The target is FabR, a bacterial helix-turn-helix repressor that regulates unsaturated fatty acid synthesis. Its binding site is built almost entirely from helices and presents a long hydrophobic surface bordered by charged side chains.

Target sequence: FYRHFAELDELGLALVDEGGVALRQLMRQARKRIARNGSAISTSVDTFMEYLGNNSNLFRLMLRESTGVSKPFRTAIKAEIDHFVTELAADLARIADEENRPLSDSKLVADAMVTLVFNQGAEALDATPPEKEALKDKLKTELRMILVGSRTIARHKR

The starting binder, a 64-residue miniprotein with two helices: MSEEARKLFEEQMKELEEDKKEFIEELEEESDDDDDSDDIIIAIVFLSIFRLLFRLPFIILYNS

Modelled complex:
Amino acid sequence: FYRHFAELDELGLALVDEGGVALRQLMRQARKRIARNGSAISTSVDTFMEYLGNNSNLFRLMLRESTGVSKPFRTAIKAEIDHFVTELAADLARIADEENRPLSDSKLVADAMVTLVFNQGAEALDATPPEKEALKDKLKTELRMILVGSRTIARHKR
Amino acid sequence: MSEEARKLFEEQMKELEEDKKEFIEELEEESDDDDDSDDIIIAIVFLSIFRLLFRLPFIILYNS
Repeated sequence: FYRHFAELDELGLALVDEGGVALRQLMRQARKRIARNGSAISTSVDTFMEYLGNNSNLFRLMLRESTGVSKPFRTAIKAEIDHFVTELAADLARIADEENRPLSDSKLVADAMVTLVFNQGAEALDATPPEKEALKDKLKTELRMILVGSRTIARHKR
Repeated sequence: MSEEARKLFEEQMKELEEDKKEFIEELEEESDDDDDSDDIIIAIVFLSIFRLLFRLPFIILYNS
């Protein structure tokens, strides 16, 4: 952990100045491709892998601290992820209910999807280009299986 | 110094949240098909993940 706060402040300003603008532009491009071509899963997975490739050091830092020796960092990261999963679950449940295609356990769906995406992202960091393409295909399939499975369970409530 | 970075970061997070909400509303207005619904849900998952990935490094750098 850096103790010289001036260096950390410069990194924080760089995240805001360059990282935030770049992320918003990447999201805008992904939105355009989804609207034009219709494959949200493919576009989203490709965009995610591109983001990780451009930000691998930051993603490695997050992964290291989530399982590292610092209990305060592990706790803070876990709490933030849990909070985010809860917000995502609420969005998913609302949309699924509005479309009259409810999910079984939207919180579990959100948690499973976030966990899979992070795990596949971690594996992709050291992957060769052919391995990365296989990981993308695997991730697309896994995400759709979770969604279809949750809807099927909800329809056949036991 | 860190106050300036924190304030700017909070502004970017607010903008990302507004962008996400606007995108969700656009997708809901355009969704008339069950196949489109699955794609919309997956897109929303990744939009949320991008926002989380932007926020997590900041938490590590400015939170103990």

Every structure and binding outcome here is predicted by computer, and none is measured. Each design is made from the best one so far, called the reference, and compared with it. Substitutions are always in the binder.

Q: Does Leu8→Trp + Leu52→Arg make this binder stickier to the target?

A: No, it is predicted to be far less sticky. In the reference, binder Leu8 rests on target Val16, and Leu52 lies among target Glu80, Ile81, Phe84 and Phe118. The new design has no reliable placement, so its contacts are unknown. Burying a charge beside two phenylalanines is a plausible cost, but the bulky tryptophan may also contribute.

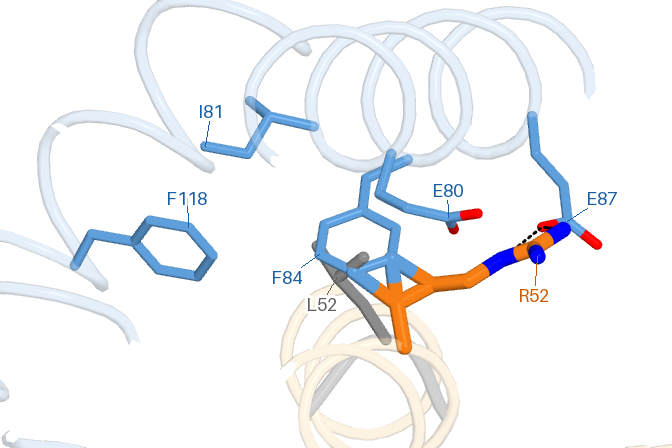
Leu52→Arg near target Glu80, Ile81, Phe84 and Phe118, with the old side chain gray, the new one orange and target residues blue. In every panel, a dashed line is a polar contact in that particular model; some don't hold up in repeat predictions, and the text doesn't count them.

Q: Tighter or looser predicted binding after Ser2→Leu + Ser37→Tyr + Ile59→Asn?

A: Neither, really. Binder position 2 loses a backbone hydrogen bond to target Asp9. Tyr37 leans on target Glu99 and Arg101, where serine hydrogen-bonded to Glu99 and Arg151. Asn59 makes the opposite trade, replacing packing against target Glu80 with a hydrogen bond. These polar surroundings seem to accept either kind of contact. The reference stays.

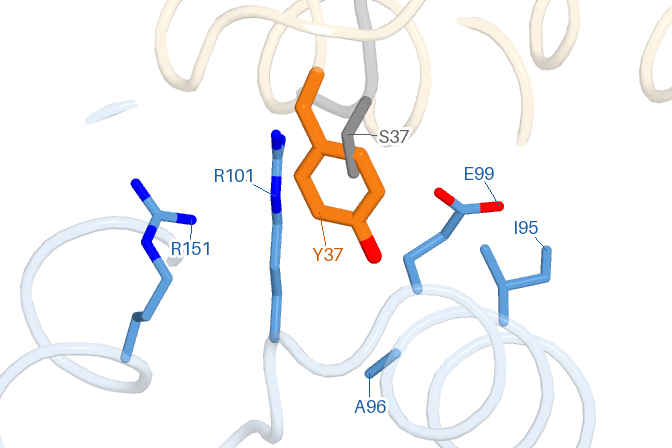
Ser37→Tyr beside target Glu99, Arg101 and Arg151.

Q: What is the expected affinity change for the Leu8→Ile + Ser64→Thr variant?

A: None to speak of. Binder Ile8 meets target Val16 just as leucine does, with a similarly sized hydrocarbon. At the binder's tip, Ser64 only grazes target Phe73, and threonine finds no lasting partner. Neither substitution is kept.

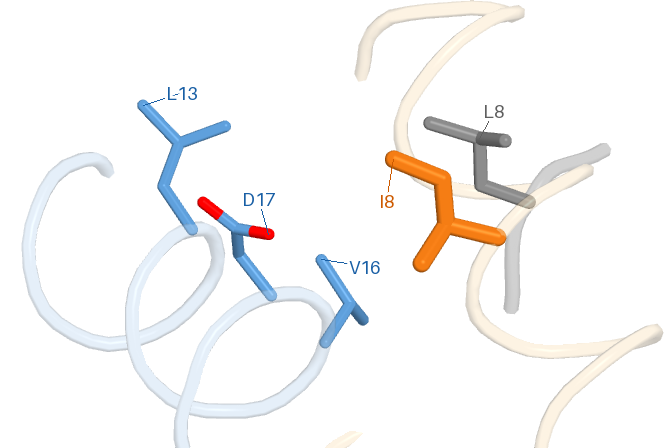
Leu8→Ile beside target Leu13, Val16 and Asp17.

Q: Does Phe46→Ser sacrifice predicted binding strength?

A: Yes, modelled strength is sacrificed. Binder Phe46, on the second helix, fills a pocket formed by target Ser44, Val45, Phe48, Val117 and Leu143. With serine there, the model cannot place the binder with confidence. This substitution comes alone, so the loss belongs to it, probably because a small polar side chain leaves a greasy pocket empty.

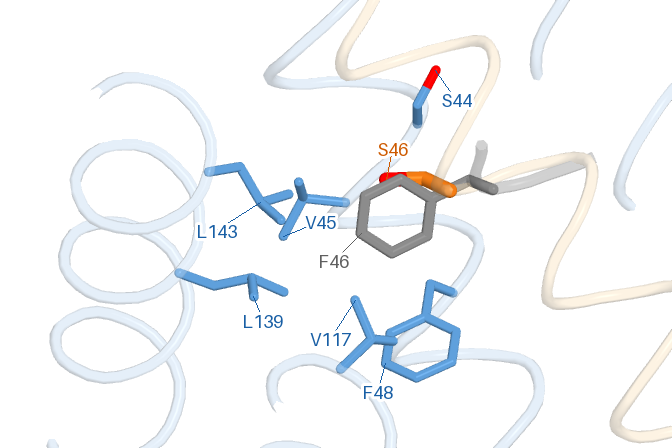
Phe46→Ser among target Ser44, Val45, Phe48, Val117, Leu139 and Leu143.

Q: Is Ala43→Asn + Phe50→Arg predicted to make the binder stickier?

A: No, less sticky, and the modelled binding arrangement becomes uncertain. In the reference, binder Ala43 just brushes target Ala40 and Ser44, while Phe50 contacts target Leu23, Met27, Thr47, Phe48 and Tyr51. That patch offers arginine no acidic partner. Asparagine might also crowd its neighbors, and the two effects cannot be separated.

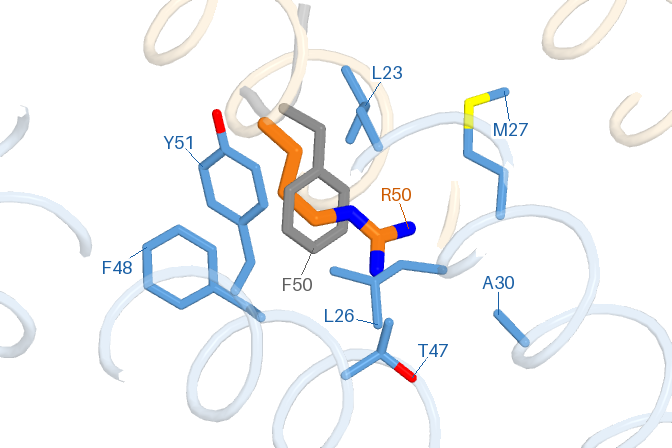
Phe50→Arg near target Leu23, Met27, Thr47, Phe48 and Tyr51.

Q: Is binding modelled as tighter or looser after Ile42→Lys?

A: Looser. Binder Ile42 sits against target Ile41, and lysine keeps that contact while also reaching target Leu143. However, it brings a positive charge into hydrophobic surroundings near target Arg144, with no salt bridge to compensate. Nearby, binder Ser37 loses its hydrogen bond to target Arg151. The poorly suited charge likely outweighs the extra packing.

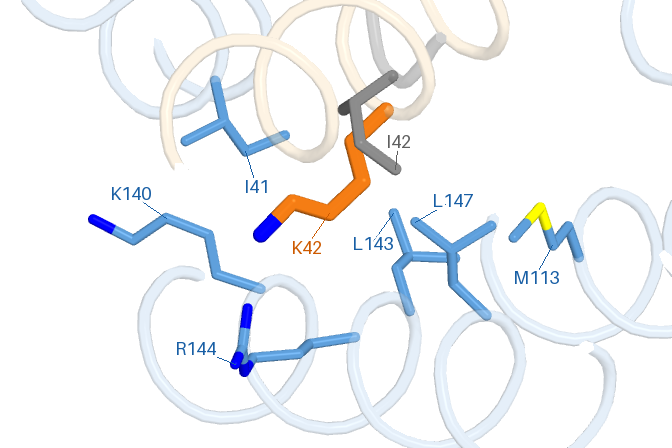
Ile42→Lys near target Ile41, Leu143 and Arg144.

Q: How is affinity expected to change with Phe54→Tyr?

A: Not appreciably. Binder Phe54 lies over target Gly19, Gly20 and Leu23, where the glycines leave room for a ring. Tyrosine keeps these contacts, touches target Val16 and hydrogen-bonds to its backbone. The new bond may merely repay the cost of taking the hydroxyl out of water. Phenylalanine remains.

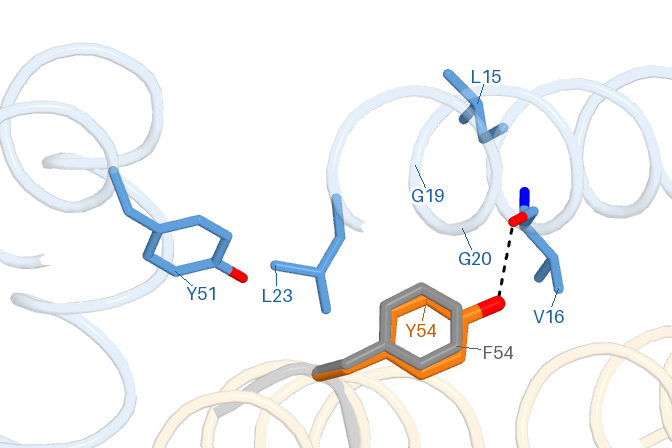
Phe54→Tyr beside target Val16, Gly19, Gly20 and Leu23.

Q: Does Ile41→Glu + Phe50→Gln + Arg55→Gly give up predicted binding strength?

A: No, strength is preserved in the model. Binder Ile41 touches target Leu147; glutamate keeps that contact and adds salt bridges to target Arg101 and Arg151, though it also approaches acidic Glu99. Gln50 still meets target Leu23, Thr47 and Phe48 but loses Met27 and Tyr51. Gly55 gives up the salt bridge to target Glu80. Gains may offset losses, and evidently this combination needs neither a ring at 50 nor arginine at 55. The reference is unchanged.

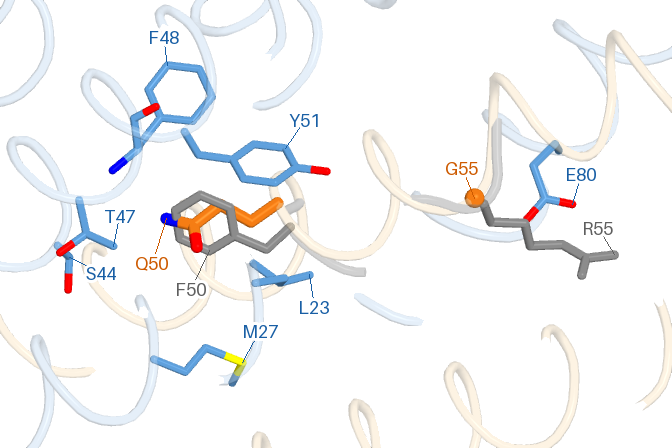
Phe50→Gln and Arg55→Gly with target Leu23, Met27, Thr47, Phe48, Tyr51 and Glu80.

Q: Does Ile24→Lys + Phe50→Leu make for a stickier binder?

A: Yes, it is predicted to be stickier. Binder Ile24, on the first helix, hardly reaches target Ile95. Lysine forms a salt bridge with target Asp91, taking over from binder Lys20, despite the like charge of target Arg94 nearby. Leu50 keeps target Leu23, Phe48 and Tyr51 with a smaller hydrophobic side chain. Binder Phe23 and Leu27 also pick up target Ala30 and Ile34, which suggests that the first helix settles better. Neither substitution can take sole credit, and both enter the new reference.

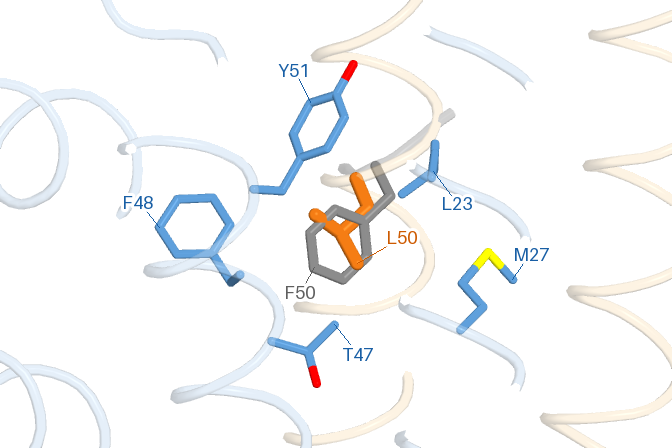
Phe50→Leu near target Leu23, Met27, Thr47, Phe48 and Tyr51.

Q: Tighter or looser predicted binding after Leu16→Phe + Asp38→Ser + Leu52→Phe?

A: Looser. Binder Asp38 forms salt bridges with target Arg101, Arg144 and Arg151, whereas serine manages only a hydrogen bond to Arg151. Phe16 keeps target Leu23 but trades Arg24 for Met27. Phe52 adds target Met62, Glu80 and Ile81 to leucine's Phe84 and Phe118. Removing the acid from an arginine cluster is a likely cost, although either new ring could be too bulky.

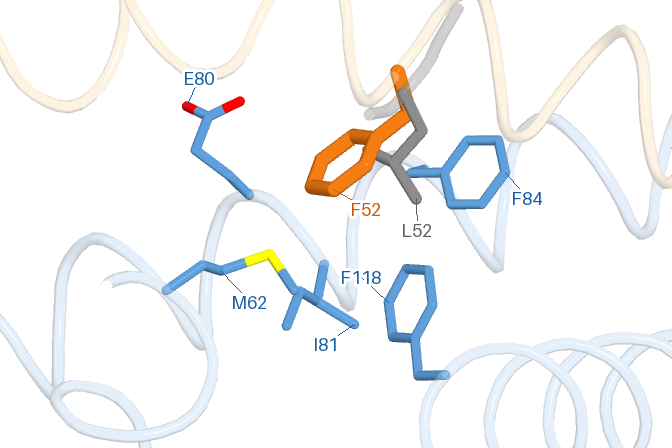
Leu52→Phe among target Met62, Glu80, Ile81, Phe84 and Phe118.

Q: What affinity change is expected for Glu15→Arg + Val45→Ile?

A: Essentially none. Binder Glu15 pairs with target Arg24; arginine stays in contact but turns attraction into a meeting of like charges. Ile45, slightly larger than valine, keeps target Met113 and exchanges Leu88 for Leu92. Either the lost salt bridge matters little or the new packing compensates. The reference holds.

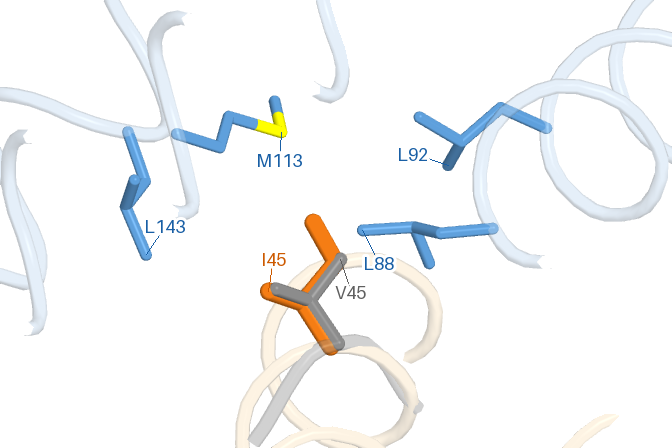
Val45→Ile near target Leu88, Leu92 and Met113.

Q: Does Glu15→Arg + Asp39→Leu + Ile59→Glu sacrifice binding strength?

A: Yes, predicted strength falls. Binder Arg15 again forfeits the salt bridge to target Arg24, though it makes a backbone hydrogen bond there. Leu39 keeps aspartate's contact with target Ile41 but cannot pair with Arg144. Glu59 loses isoleucine's contact with target Ala76 and puts a negative charge beside Glu80. Since Arg15 is tolerated in the previous design, suspicion falls mainly on the other two.

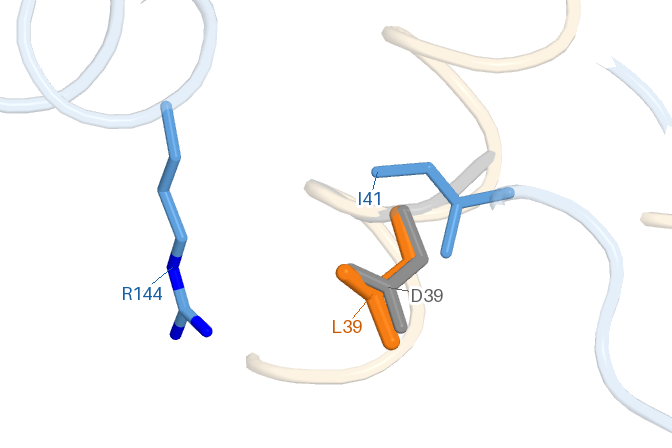
Asp39→Leu beside target Ile41 and Arg144.

Q: Is the binder predicted to be stickier with Glu28→Met?

A: No, about equally sticky. Binder Glu28 forms a salt bridge with target Arg94, while methionine only skims target Ile95. Meanwhile, binder Lys20 regains its bridge to target Asp91. The ion pair at position 28 appears dispensable or easily replaced. Glutamate stays.

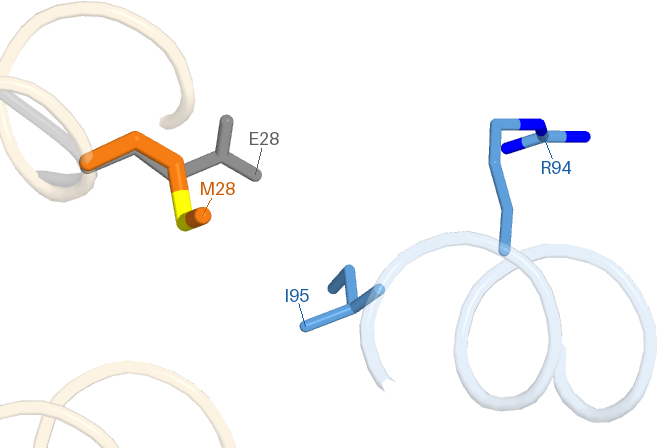
Glu28→Met beside target Arg94 and Ile95.

Q: Tighter or looser modelled binding after Pro57→Phe?

A: Tighter. Binder Pro57, late in the second helix, touches only target Leu58. Phenylalanine spreads across target Tyr51, Asn55, Leu58 and Phe59, filling a partly aromatic pocket that proline leaves largely unused. It also restores a backbone hydrogen-bond donor, which may steady the helix. The gain belongs to this single substitution, and the design becomes the reference.

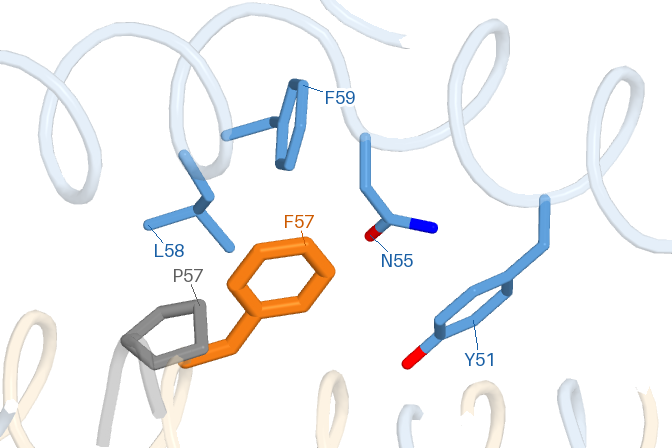
Pro57→Phe among target Tyr51, Asn55, Leu58 and Phe59.

Q: What is the expected affinity change for the Ser37→Val variant?

A: None worth noting. In this reference, binder Ser37 hydrogen-bonds to target Glu99 and Arg101, while valine simply rests against Glu99. Neighboring binder Asp38 also loses its bridges to target Arg101 and Arg144. As with the earlier tyrosine, the serine's bonds seem to add little. The design is not carried forward.

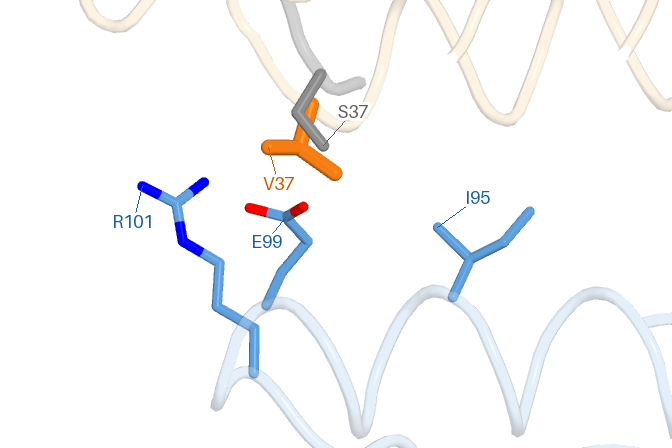
Ser37→Val near target Ile95, Glu99 and Arg101.

Q: Does Gln12→His + Asp19→Ile + Arg51→Ile cost binding strength?

A: No, predicted strength improves. Binder His12 preserves glutamine's hydrogen bonds to target Asp17 and Arg24, apart from one to the Asp17 backbone, and extends the packing from target Gly20 to Asp17 and Val21. Binder Asp19 makes only glancing contacts, whereas Ile19 lies against target Arg24, Met27 and Arg28. Binder Arg51 has no steady partner, whereas Ile51 also reaches target Met27. Replacing two underused charges with hydrocarbon around that methionine plausibly helps, though no substitution is tested alone. All three pass into the reference.

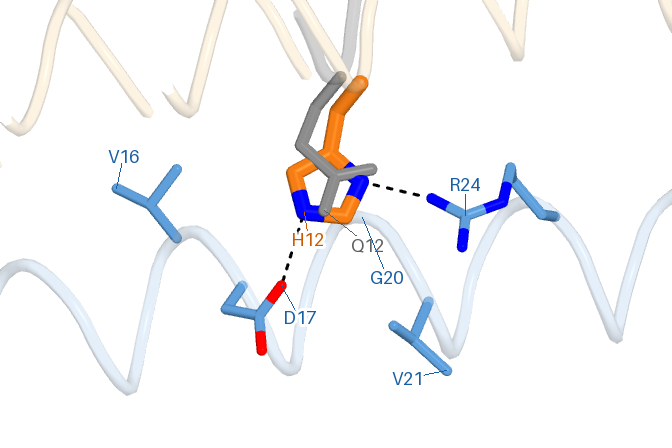
Gln12→His near target Asp17, Gly20, Val21 and Arg24.

Q: Does Phe9→Tyr + Arg55→Phe + Phe57→Asn make this binder stickier?

A: No, far less sticky in the prediction. Binder position 9 grazes target Val16 with either ring. Phe55 still touches target Glu80 but cannot form arginine's salt bridge. Asn57 hydrogen-bonds to target Tyr51 and keeps Leu58, but loses the packing against Tyr51, Asn55 and Phe59. Given the earlier gain from Phe57 and the tolerance of Gly55, emptying the pocket at 57 is the likeliest cause, though the others may contribute.

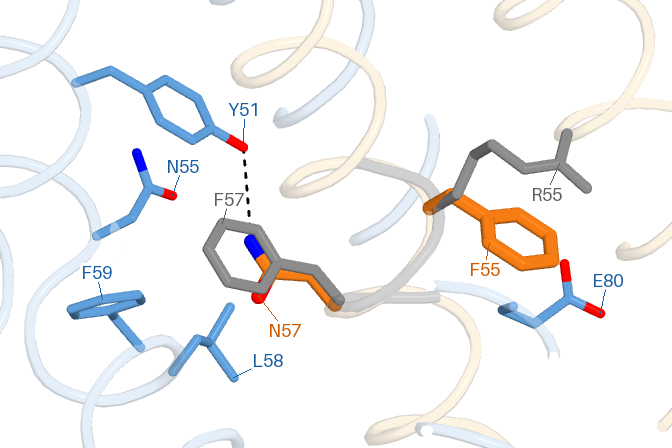
Phe57→Asn and Arg55→Phe with target Tyr51, Asn55, Leu58, Phe59 and Glu80.

Q: Tighter or looser predicted binding after Glu26→Asp?

A: Neither. Binder Glu26 both lies against target Arg31 and forms a salt bridge with it. The shorter aspartate keeps only the bridge, so side-chain length seems unimportant here. The reference stands.

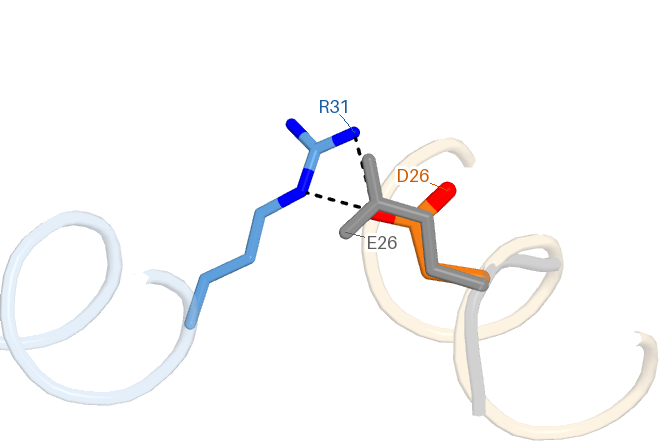
Glu26→Asp beside target Arg31.

The best design overall therefore carries Gln12→His + Asp19→Ile + Ile24→Lys + Phe50→Leu + Arg51→Ile + Pro57→Phe. It is predicted to bind far better than the starting binder, with a confidently modelled interface.

Its sequence: MSEEARKLFEEHMKELEEIKKEFKEELEEESDDDDDSDDIIIAIVFLSILILLFRLFFIILYNS

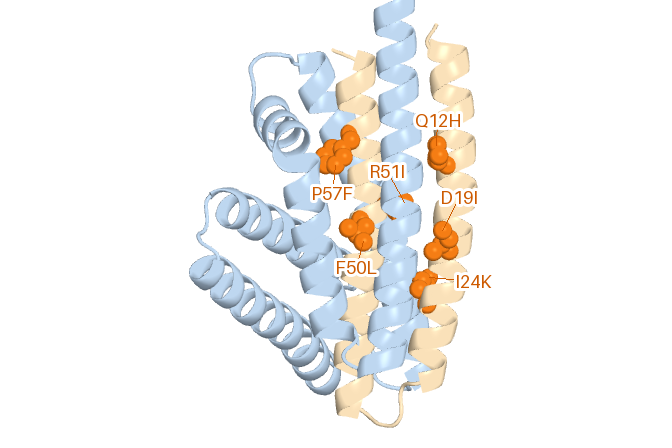
The final complex, with the target pale blue, the binder pale orange and the side chains that differ from the start shown as orange spheres.

For this target, the predictions favor a hydrophobic face along the binder's second helix. The clearest evidence supports Phe46 against target Phe48, Val117 and Leu143, Phe57 against target Tyr51, Leu58 and Phe59, and isoleucine rather than lysine at 42. Designs with combined substitutions also favor leucine at binder positions 50 and 52, isoleucine at 19 and 51 around target Met27, and histidine at 12.

Around that core, the predictions lean toward complementary charges: binder Asp38 and Asp39 facing target Arg101, Arg144 and Arg151, and binder Lys24 facing target Asp91. Binder positions 26, 28 and 37 tolerate the alternatives tried, and extra hydrogen bonds alone bring no evident reward. The predictions discourage small polar side chains at binder positions 46 and 57, positive charges at 42, 50 and 52, and, more tentatively, an acid at 59 beside target Glu80.